# Editing a nanobody against a Sphingobacterium DUF45 protein

The surface this nanobody covers runs from an acidic stretch of helix into a loop rich in hydrophobic residues, with a strand and another helix close by. It belongs to a DUF45 domain-containing protein from Sphingobacterium, and the sequence here may be a single domain of that protein. All structures and binding effects below are computed predictions, not measurements.

Target: MYLEIEGKNYVIHLKTDIDTIYMRKVENDIVHLNVPALFPQENLIHYIQKELPKVIRKKSKKLVFEVYELNIFGRNYPIKLEVDETSYLKNNILYTHPKFLSTKSSIEKLKDSLLLNFLNDSMSMLEEELNIILPEINLKNLKTKYSSICHNKQHITYAKALKEKSKDFITYVVILTVGKFLRYSEDQIYFLLNKHVSDWRHCERIYKYEQQ

Starting nanobody: QVQLVESGGGSVQAGGSLRLSCAASGSLSSIKIVGWFRQAPGKEREGVAALRISKGKTYYADSVKGRFTVSLDNAKNTVYLQMNSLKPEDTALYYCAASELDFAYRYYDSDYIYWGQGTQVTVSA

Here is the predicted structure of the unmutated complex.
């Protein structure tokens, strides 16, 4: 939905999964807003004229450059700013403190943190299912692999590059890595994949192609 | 060398609570996991709960989830097992064990190097 208000152009993206209005992006002098589908349309023009300028000024003081969505896990997540110095994904919205968005470097560290959280959650899921205690994990820049296993020191390392892959692909890599760590057969690994990754054959084709 | 000493065992009525302590001494820097095991008369020793020393992550057998809690006091080098809502089937000799490995098989004792002498827990009907 397009609006022109006082010589400025707005694109309204109606969303059913949000409860607040926020900026998606600004592109070619067009302001893209995500708006709750149930938000009263008669109030939207008033919000844009009266409240949005206040929000823009406040954000400008807090950000080195404007970031309205974060691309991670093969998706774009809208950003909702928090006062607390925490970051998490909930209901397809990224909640984070403005300081983590201040530079390209801080954004990459934010993505690494979100990846590590997802990896730890996936490892914990396997620990519960398999009734084991798995080693702690870390992230590194791995040049040719998505994971590395050091059996002598009993460490698992995951590649930072996984933050650019879908959650299904990351889960596929976790199951493959843990299965190799435990010396599981292919059939045992495929059993876990069938249970937890509905499109794992697609993930396997991508994985094998990229490992060439 | 690492030495582990359990305490806090005793007799309690069903539904009661006890707190076990596992005091550790010696060269503790290599210890990664502390586990609680128990052995009832005529049964195999089984894992009950475990704690990963770094970050304090805890693990529980299904039979004790929601009733038992593991915690760590780093200042005292002591791991606790808080046992609530005790049942007669919880009656056993309870052991504290430690591992230098970053993983353990499903609370099995084969991955643990250091063991305490055990403390008796008896739960009356």
């Amino acid at each position: 939905m397009y609006l022109e208000i006082e010589g400025k152009n707005y694109v309204i993206h109606l969303k059913t999964d949000i409860d607040t209005i926020y900026m998606r992006k600004v592109e070619n002098d067009i302001v893209h807003l995500n708006v709750p589908a149930l938000f009263p349309q008669e109030n939207l023009i008033h919000y844009i004229q009266k409240e949005l300028p206040k929000v823009i000024r406040k954000k400008s003081k807090k950000l080195v450059f404007e970031v309205y969505e974060l691309n991670i896990f093969g998706r774009n997540y809208p950003i909702k700013l928090e006062v607390d110095e925490t970051s998490y994904l909930k209901n397809n919205i990224l909640y984070t403190h403005p300081k983590f968005l201040s530079t390209k470097s801080s954004i990459e560290k934010l993505k690494d943190s979100l990846l590590l959280n997802f990896l730890n959650d996936s490892m914990s899921m396997l620990e519960e299912e398999l009734n084991i205690i798995l080693p702690e994990i870390n992230l590194k820049n791995l040049k040719t692999k998505y994971s590395s296993i050091c059996h002598n020191k009993q460490h698992i390392t995951y590649a930072k590059a996984l933050k650019e892959k879908s959650k299904d692909f990351i889960t596929y890599v976790v199951i493959l890595t843990v299965g190799k760590f435990l010396r599981y057969s292919e059939d045992q690994i495929y059993f876990l994949l069938n249970k937890h990754v509905s499109d794992w054959r697609h993930c396997e084709r991508i994985y094998k192609y990229e490992q060439q | 060398q690492v030495q582990l000493v359990e305490s806090g065992g005793g007799s309690v009525q069903a539904g009661g609570s006890l707190r076990l302590s596992c005091a550790a001494s010696g060269s503790l820097s290599s210890i990664k996991i502390v586990g609680w095991f128990r052995q009832a008369p005529g049964k195999e020793r089984e894992g009950v709960a475990a704690l990963r020393i770094s970050k304090g992550k805890t693990y529980y057998a299904d039979s004790v989830k929601g009733r038992f809690t593991v915690s760590l006091d780093n200042a005292k080098n002591t791991v606790y097992l808080q046992m609530n809502s005790l049942k007669p089937e919880d009656t056993a000799l309870y052991y504290c064990a430690a591992s230098e490995l970053d993983f353990a098989y499903r609370y099995y004792d084969s991955d643990y190097i250091y063991w305490g002498q055990g403390t008796q827990v008896t739960v009356s009907a």

Numbering is sequential along each chain rather than following an antibody scheme. Each step makes one edit to the parent, the best design so far.

## Step 1: phenylalanine 103 to tryptophan

The binder's Phe103, in CDR3, rests against the target's Leu134, Pro135, Gln154 and Phe181. With tryptophan, predicted affinity rises, and this design becomes the parent.

The new ring keeps those neighbors, now hydrogen bonding to Gln154, and also reaches the target's Ile132 and Leu182. The binder's Asp102 loses its backbone hydrogen bond to Gln154. In this setting, the broader ring probably covers the hydrophobic patch more fully.

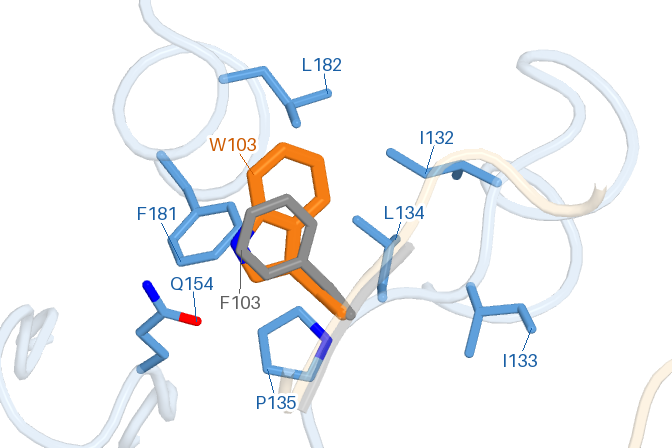
Phenylalanine 103 to tryptophan near the target's Leu134, Pro135, Gln154 and Phe181, with the old side chain gray, the new one orange and target residues blue. The close-ups each come from a single predicted structure, whose polar contacts are dashed; the text follows the consensus of the predictions, so the two can differ.

## Step 2: alanine 104 to tyrosine

Ala104 in CDR3 holds the target's Ile133 through a hydrogen bond between their backbones. The tyrosine variant is predicted to bind far more weakly.

The bond survives and the ring touches Ile133, but the binder's Trp103 leaves the target's Pro135, and its Arg106 loses a hydrogen bond to the target's Ile132 backbone. A bulky ring here seems to unsettle its neighbors.

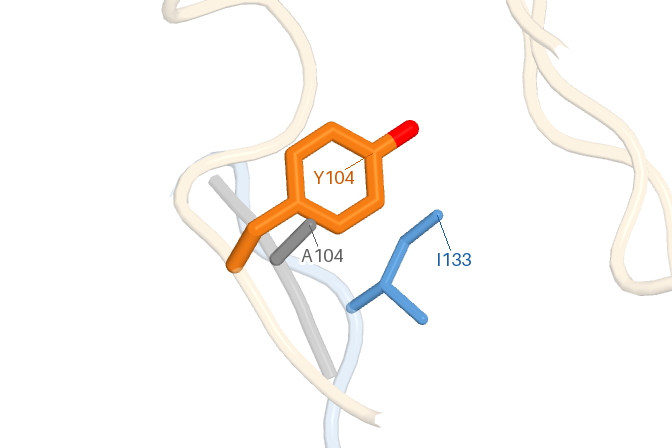
Alanine 104 to tyrosine beside the target's Ile133.

## Step 3: arginine 106 to aspartate

In the parent, CDR3's Arg106 forms a salt bridge with the target's Glu128 and hydrogen bonds to the backbone of Glu127 and Ile132. It also pairs backbone to backbone with Asn131 and lies along Asn131 through Ile133. Predicted affinity falls steeply with aspartate.

No reliable binding pose emerges. A short, negative side chain is presumably a poor substitute for a long, positive one beside glutamates.

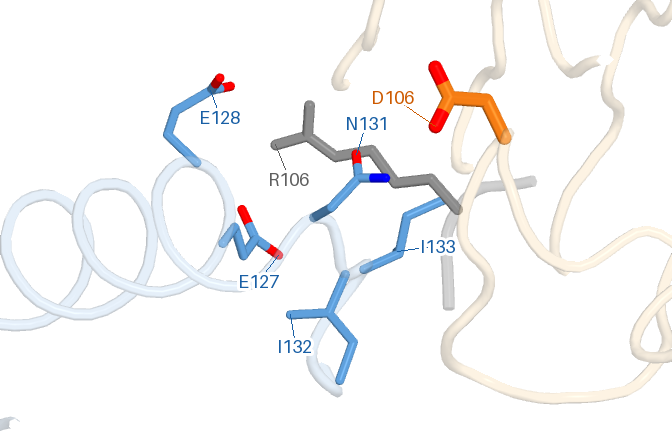
Arginine 106 to aspartate, laid onto the parent's pose, with the target's Glu127, Glu128 and Asn131 through Ile133.

## Step 4: alanine 104 to tryptophan

This edit returns to the small residue whose backbone pairs with the target's Ile133. Tryptophan is predicted to bind much more weakly.

The complex cannot be modelled with confidence. Together with the tyrosine result, that suggests too little room for a large aromatic ring.

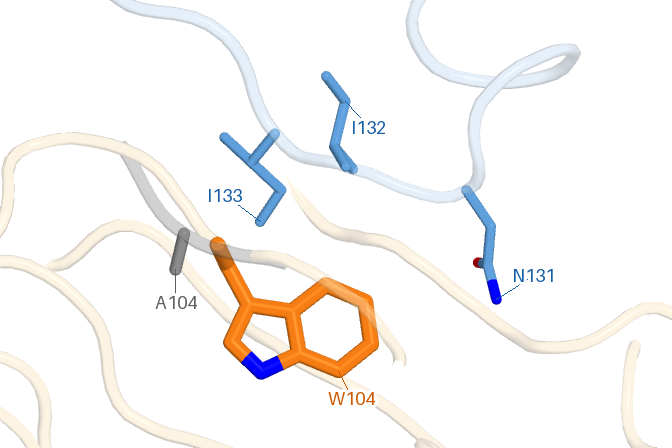
Alanine 104 to tryptophan near the target's Asn131, Ile132 and Ile133.

## Step 5: isoleucine 33 to tyrosine

From CDR1, the binder's Ile33 leans on the target's Ile133. Swapping in tyrosine makes predicted affinity fall sharply.

Tyrosine still touches Ile133, and the binder's Lys55 gains contact with the target's Glu136. These contacts do not explain the loss, though the ring may fit less well than a compact aliphatic group.

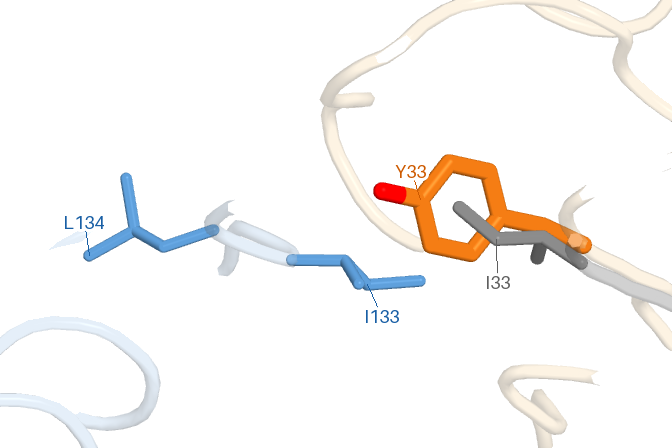
Isoleucine 33 to tyrosine with the target's Ile133 and Leu134.

## Step 6: arginine 106 to glycine

Glycine strips away the side chain that links the binder to the target's Glu127, Glu128 and Ile132. The design is predicted to bind far more weakly.

Its placement on the target is uncertain. Since glycine adds no negative charge, losing arginine's contacts appears costly in itself, and extra loop flexibility may contribute.

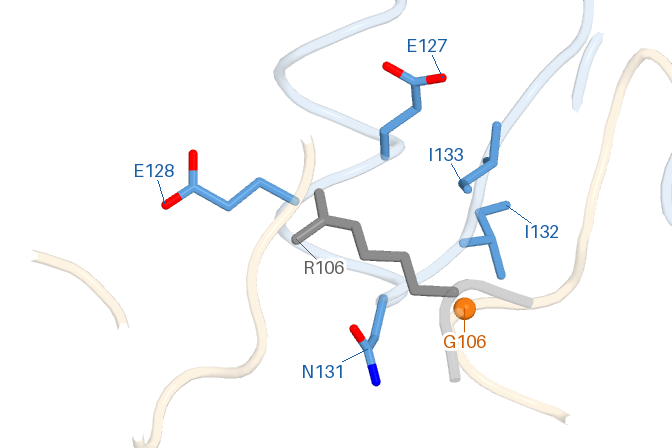
Arginine 106 to glycine near the target's Glu127, Glu128 and Asn131 through Ile133.

## Step 7: tyrosine 105 to aspartate

The parent's Tyr105, in CDR3, sits against the target's Ile132. With aspartate, predicted affinity is essentially unchanged, and the parent stays.

Asp105 only grazes the target's Asn131. The binder's Trp103 trades the target's Ile132, Leu134 and Leu182 for Lys153. The tyrosine ring seems dispensable, although the contacts do not show why this rearrangement costs so little.

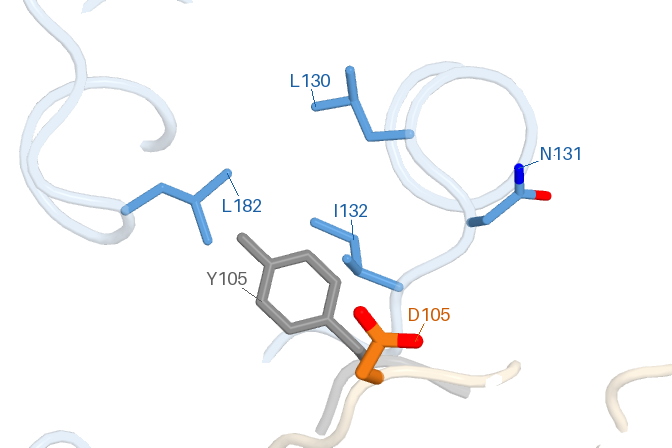
Tyrosine 105 to aspartate with the target's Asn131, Ile132 and Leu182.

## Step 8: arginine 106 to methionine

Methionine offers a long but uncharged replacement for the arginine that bridges to the target's Glu128. Predicted affinity falls.

Only the backbone bond to the target's Asn131 remains at this position, and the binder's Trp103 slips off the target's Leu182. Length alone apparently cannot replace arginine's charged, hydrogen-bonding tip.

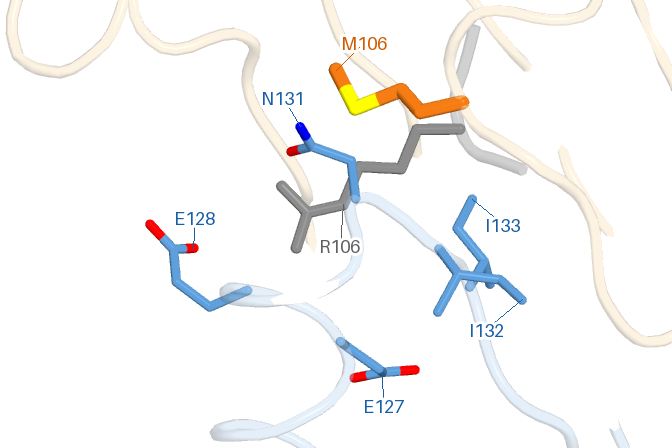
Arginine 106 to methionine beside the target's Glu127, Glu128 and Asn131.

## Step 9: arginine 106 to proline

Arg106 engages the target with both its side chain and its backbone, the latter at Asn131. Proline in its place is predicted to bind more weakly.

The ring nestles against the target's Asn131, Ile132 and Ile133, but the hydrogen bonds and salt bridge vanish. Proline has neither a charge nor a backbone NH, and packing probably makes up only part of the loss.

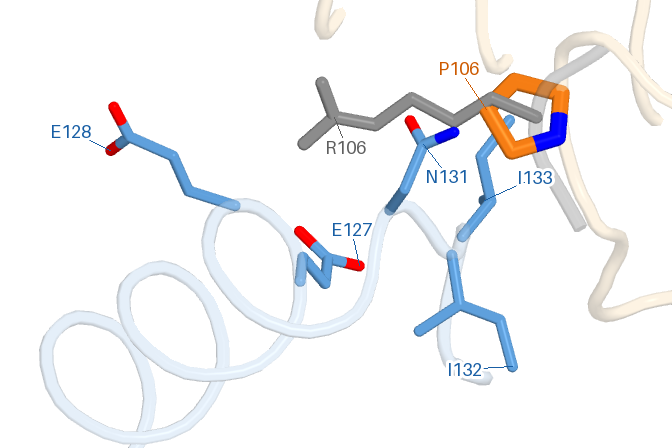
Arginine 106 to proline with the target's Asn131, Ile132 and Ile133.

## Step 10: leucine 101 to valine

Leu101 in CDR3 has no consistent contact with the target. Shortening it to valine makes predicted affinity fall.

Valine makes no lasting contact either, but the binder's Trp103 loses touch with the target's Ile132. The effect may be indirect, with leucine helping to shape the loop.

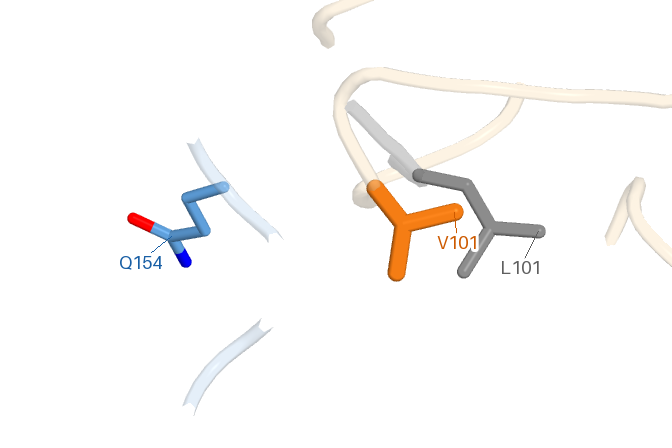
Leucine 101 to valine, shown with the target's Gln154.

## Step 11: arginine 106 to asparagine

Here a short, neutral amide replaces the arginine reaching toward the target's Glu127 and Glu128. The variant is predicted to bind more weakly.

As with methionine, just the backbone bond to the target's Asn131 persists, and the binder's Trp103 leaves the target's Leu182. Asparagine can donate hydrogen bonds, but likely lacks the reach and charge needed here.

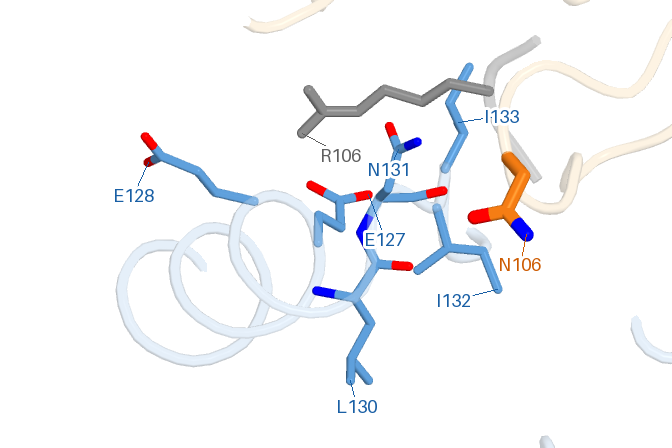
Arginine 106 to asparagine near the target's Glu127, Glu128 and Asn131.

## Step 12: tyrosine 59 to arginine

Tyr59 in CDR2 hydrogen bonds to the target's Glu127 and lies against both Glu127 and Ile133. Predicted affinity falls a long way with arginine.

No dependable pose is found. Although a positive charge might seem suited to a glutamate, this spot probably depends on tyrosine's particular shape and hydroxyl placement.

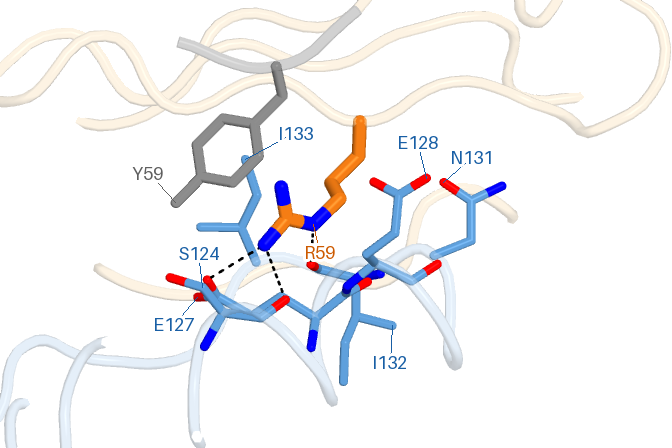
Tyrosine 59 to arginine with the target's Glu127, Glu128 and Ile133.

## Step 13: tyrosine 59 to tryptophan

This edit keeps an aromatic ring where the binder's Tyr59 spans the target's Glu127 and Ile133. The result is predicted to bind much more weakly.

Tryptophan reproduces the hydrogen bond and the packing, while the binder's Lys55 picks up the target's Glu136. The contacts leave the drop unexplained; the larger ring may make them with poorer geometry.

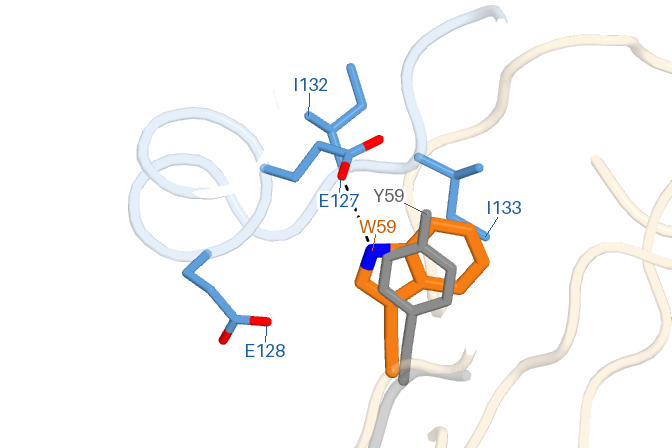
Tyrosine 59 to tryptophan beside the target's Glu127 and Ile133.

## Step 14: alanine 104 to isoleucine

The parent's Ala104 meets the target's Ile133 only through the backbone. With isoleucine, the design is predicted to bind more tightly, and it becomes the new parent.

Ile104 keeps the backbone bond and adds side-chain packing against Ile133, though the binder's Trp103 gives up the target's Ile132. Tyrosine touched Ile133 too, so shape likely matters. Isoleucine is more compact than the aromatics, and its branching favors the extended backbone suited to this pairing.

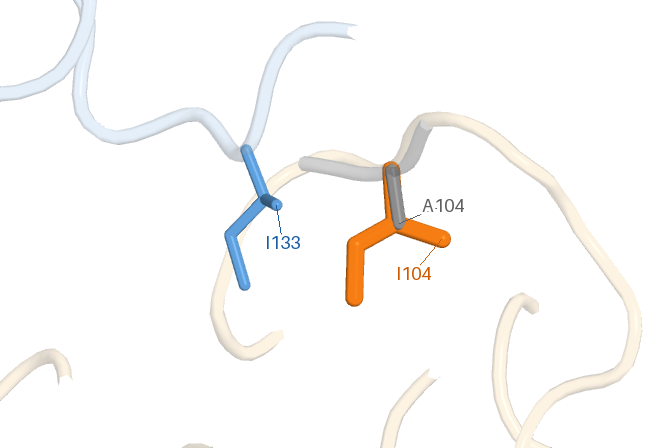
Alanine 104 to isoleucine next to the target's Ile133.

## Step 15: tryptophan 103 to phenylalanine

With Ile104 in place, the binder's Trp103 covers the target's Leu134, Pro135, Phe181 and Leu182. Restoring phenylalanine leaves predicted affinity about level, so the parent keeps tryptophan.

The smaller ring loses Pro135, gains Ile132 and retains the rest. Tryptophan's earlier advantage seems to depend on its neighbor: beside Ile104, either ring serves.

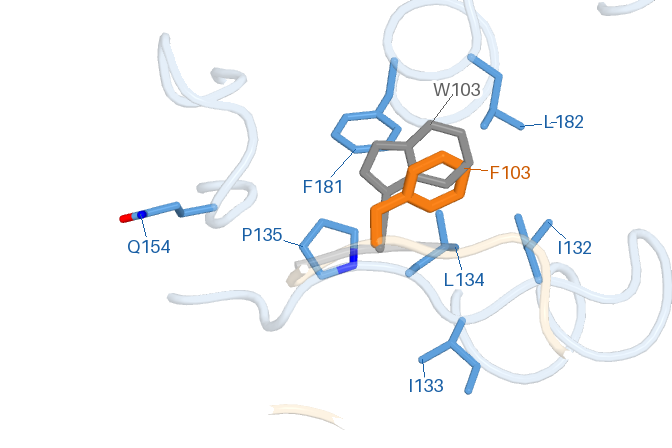
Tryptophan 103 to phenylalanine among the target's Ile132, Leu134, Pro135, Phe181 and Leu182.

## Step 16: arginine 106 to glutamine

In the current parent, Arg106 still bridges to the target's Glu128 and bonds to the backbone of Glu127 and Ile132. Predicted affinity falls heavily with glutamine.

Gln106 retains the backbone pairing with the target's Asn131 and packs along Asn131 through Ile133, but loses the side-chain bonds. This again points to arginine's charged tip, without explaining why some substitutes cost more than others.

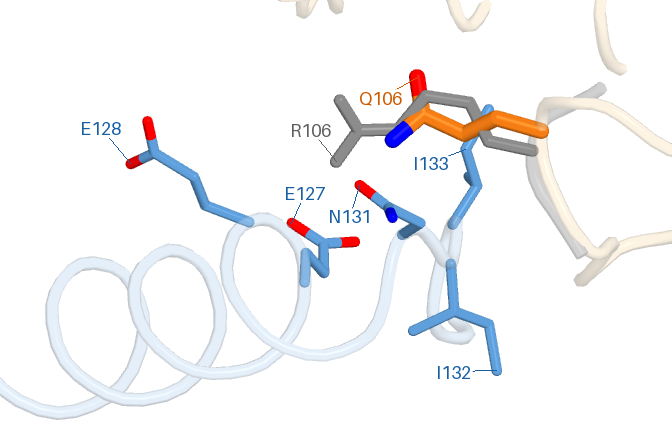
Arginine 106 to glutamine with the target's Glu127, Glu128 and Asn131 through Ile133.

## Step 17: aspartate 102 to asparagine

Asp102 in CDR3 touches the target's Gln154. The asparagine variant is predicted to bind about as tightly, and the edit is not carried forward.

Asn102 instead hydrogen bonds to the backbone of the target's Lys153. One polar contact seems to substitute for another, with no evident need for the negative charge.

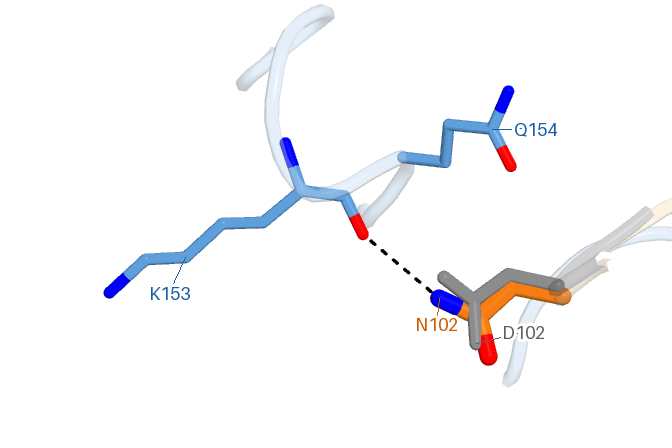
Aspartate 102 to asparagine near the target's Lys153 and Gln154.

## Step 18: arginine 52 to serine

From CDR2, Arg52 hydrogen bonds to the backbone of the target's Leu134 and rests on Glu136. Serine brings no clear change in predicted affinity, and the parent stands.

Ser52 merely brushes the target's Ile133, and the binder's Ser54 loses its hydrogen bond to Glu136. However, the binder's Lys55 takes over the bond to Leu134 and forms a salt bridge with the target's Glu127, which may compensate.

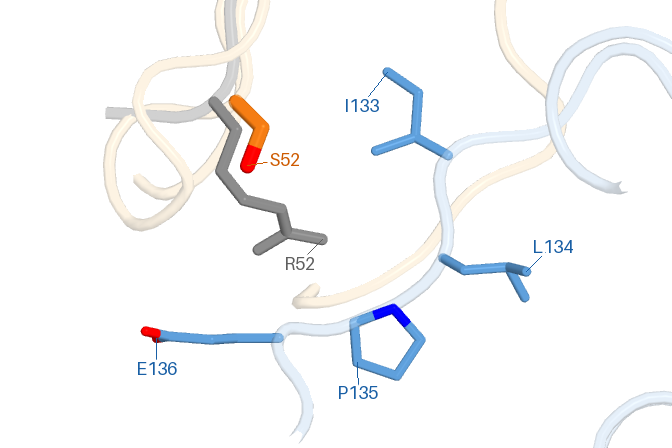
Arginine 52 to serine with the target's Ile133, Leu134 and Glu136.

## The resulting design

The best design comes from step 14 and carries two edits, phenylalanine 103 to tryptophan and alanine 104 to isoleucine. It is predicted to bind far more tightly than the starting nanobody, with a confidently modelled interface.

Final nanobody: QVQLVESGGGSVQAGGSLRLSCAASGSLSSIKIVGWFRQAPGKEREGVAALRISKGKTYYADSVKGRFTVSLDNAKNTVYLQMNSLKPEDTALYYCAASELDWIYRYYDSDYIYWGQGTQVTVSA

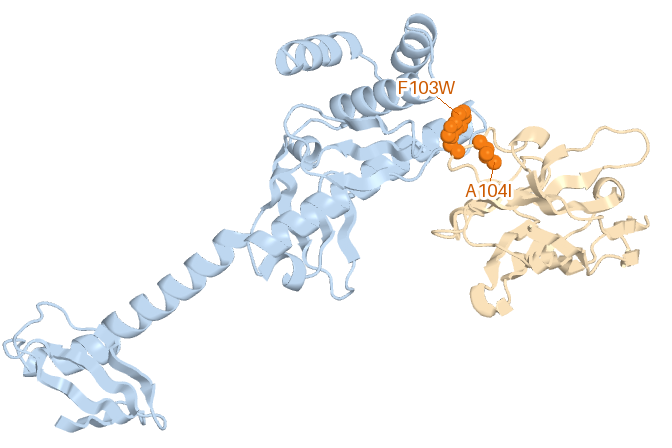
The final complex, with the target pale blue, the binder pale orange and the side chains that differ from the start as orange spheres.

## What this target wants from a binder

The predictions favor a CDR3 that pairs with the backbone of the target's Asn131 and Ile133 and sets a fitting side chain on each neighboring patch. Binder position 103 does well with an aromatic ring against the target's Leu134, Phe181 and Leu182. Position 104 prefers isoleucine against Ile133. Position 106 calls for arginine, whose reach and charge engage the target's Glu128 and nearby backbone; every replacement tried lowers predicted affinity.

The models also favor keeping the binder's Ile33 and Tyr59 around the target's Ile133, and Leu101 as a possible loop support. The binder's Lys57 and Lys65 form salt bridges with the target's Glu127 and Glu128, but their importance is untested. Binder positions 52, 102 and 105 each tolerate the one edit tried.

The predictions argue against large aromatics at binder position 104, tyrosine at 33, and arginine or tryptophan at 59. Around the target's Ile133, fit appears to count for more than added bulk.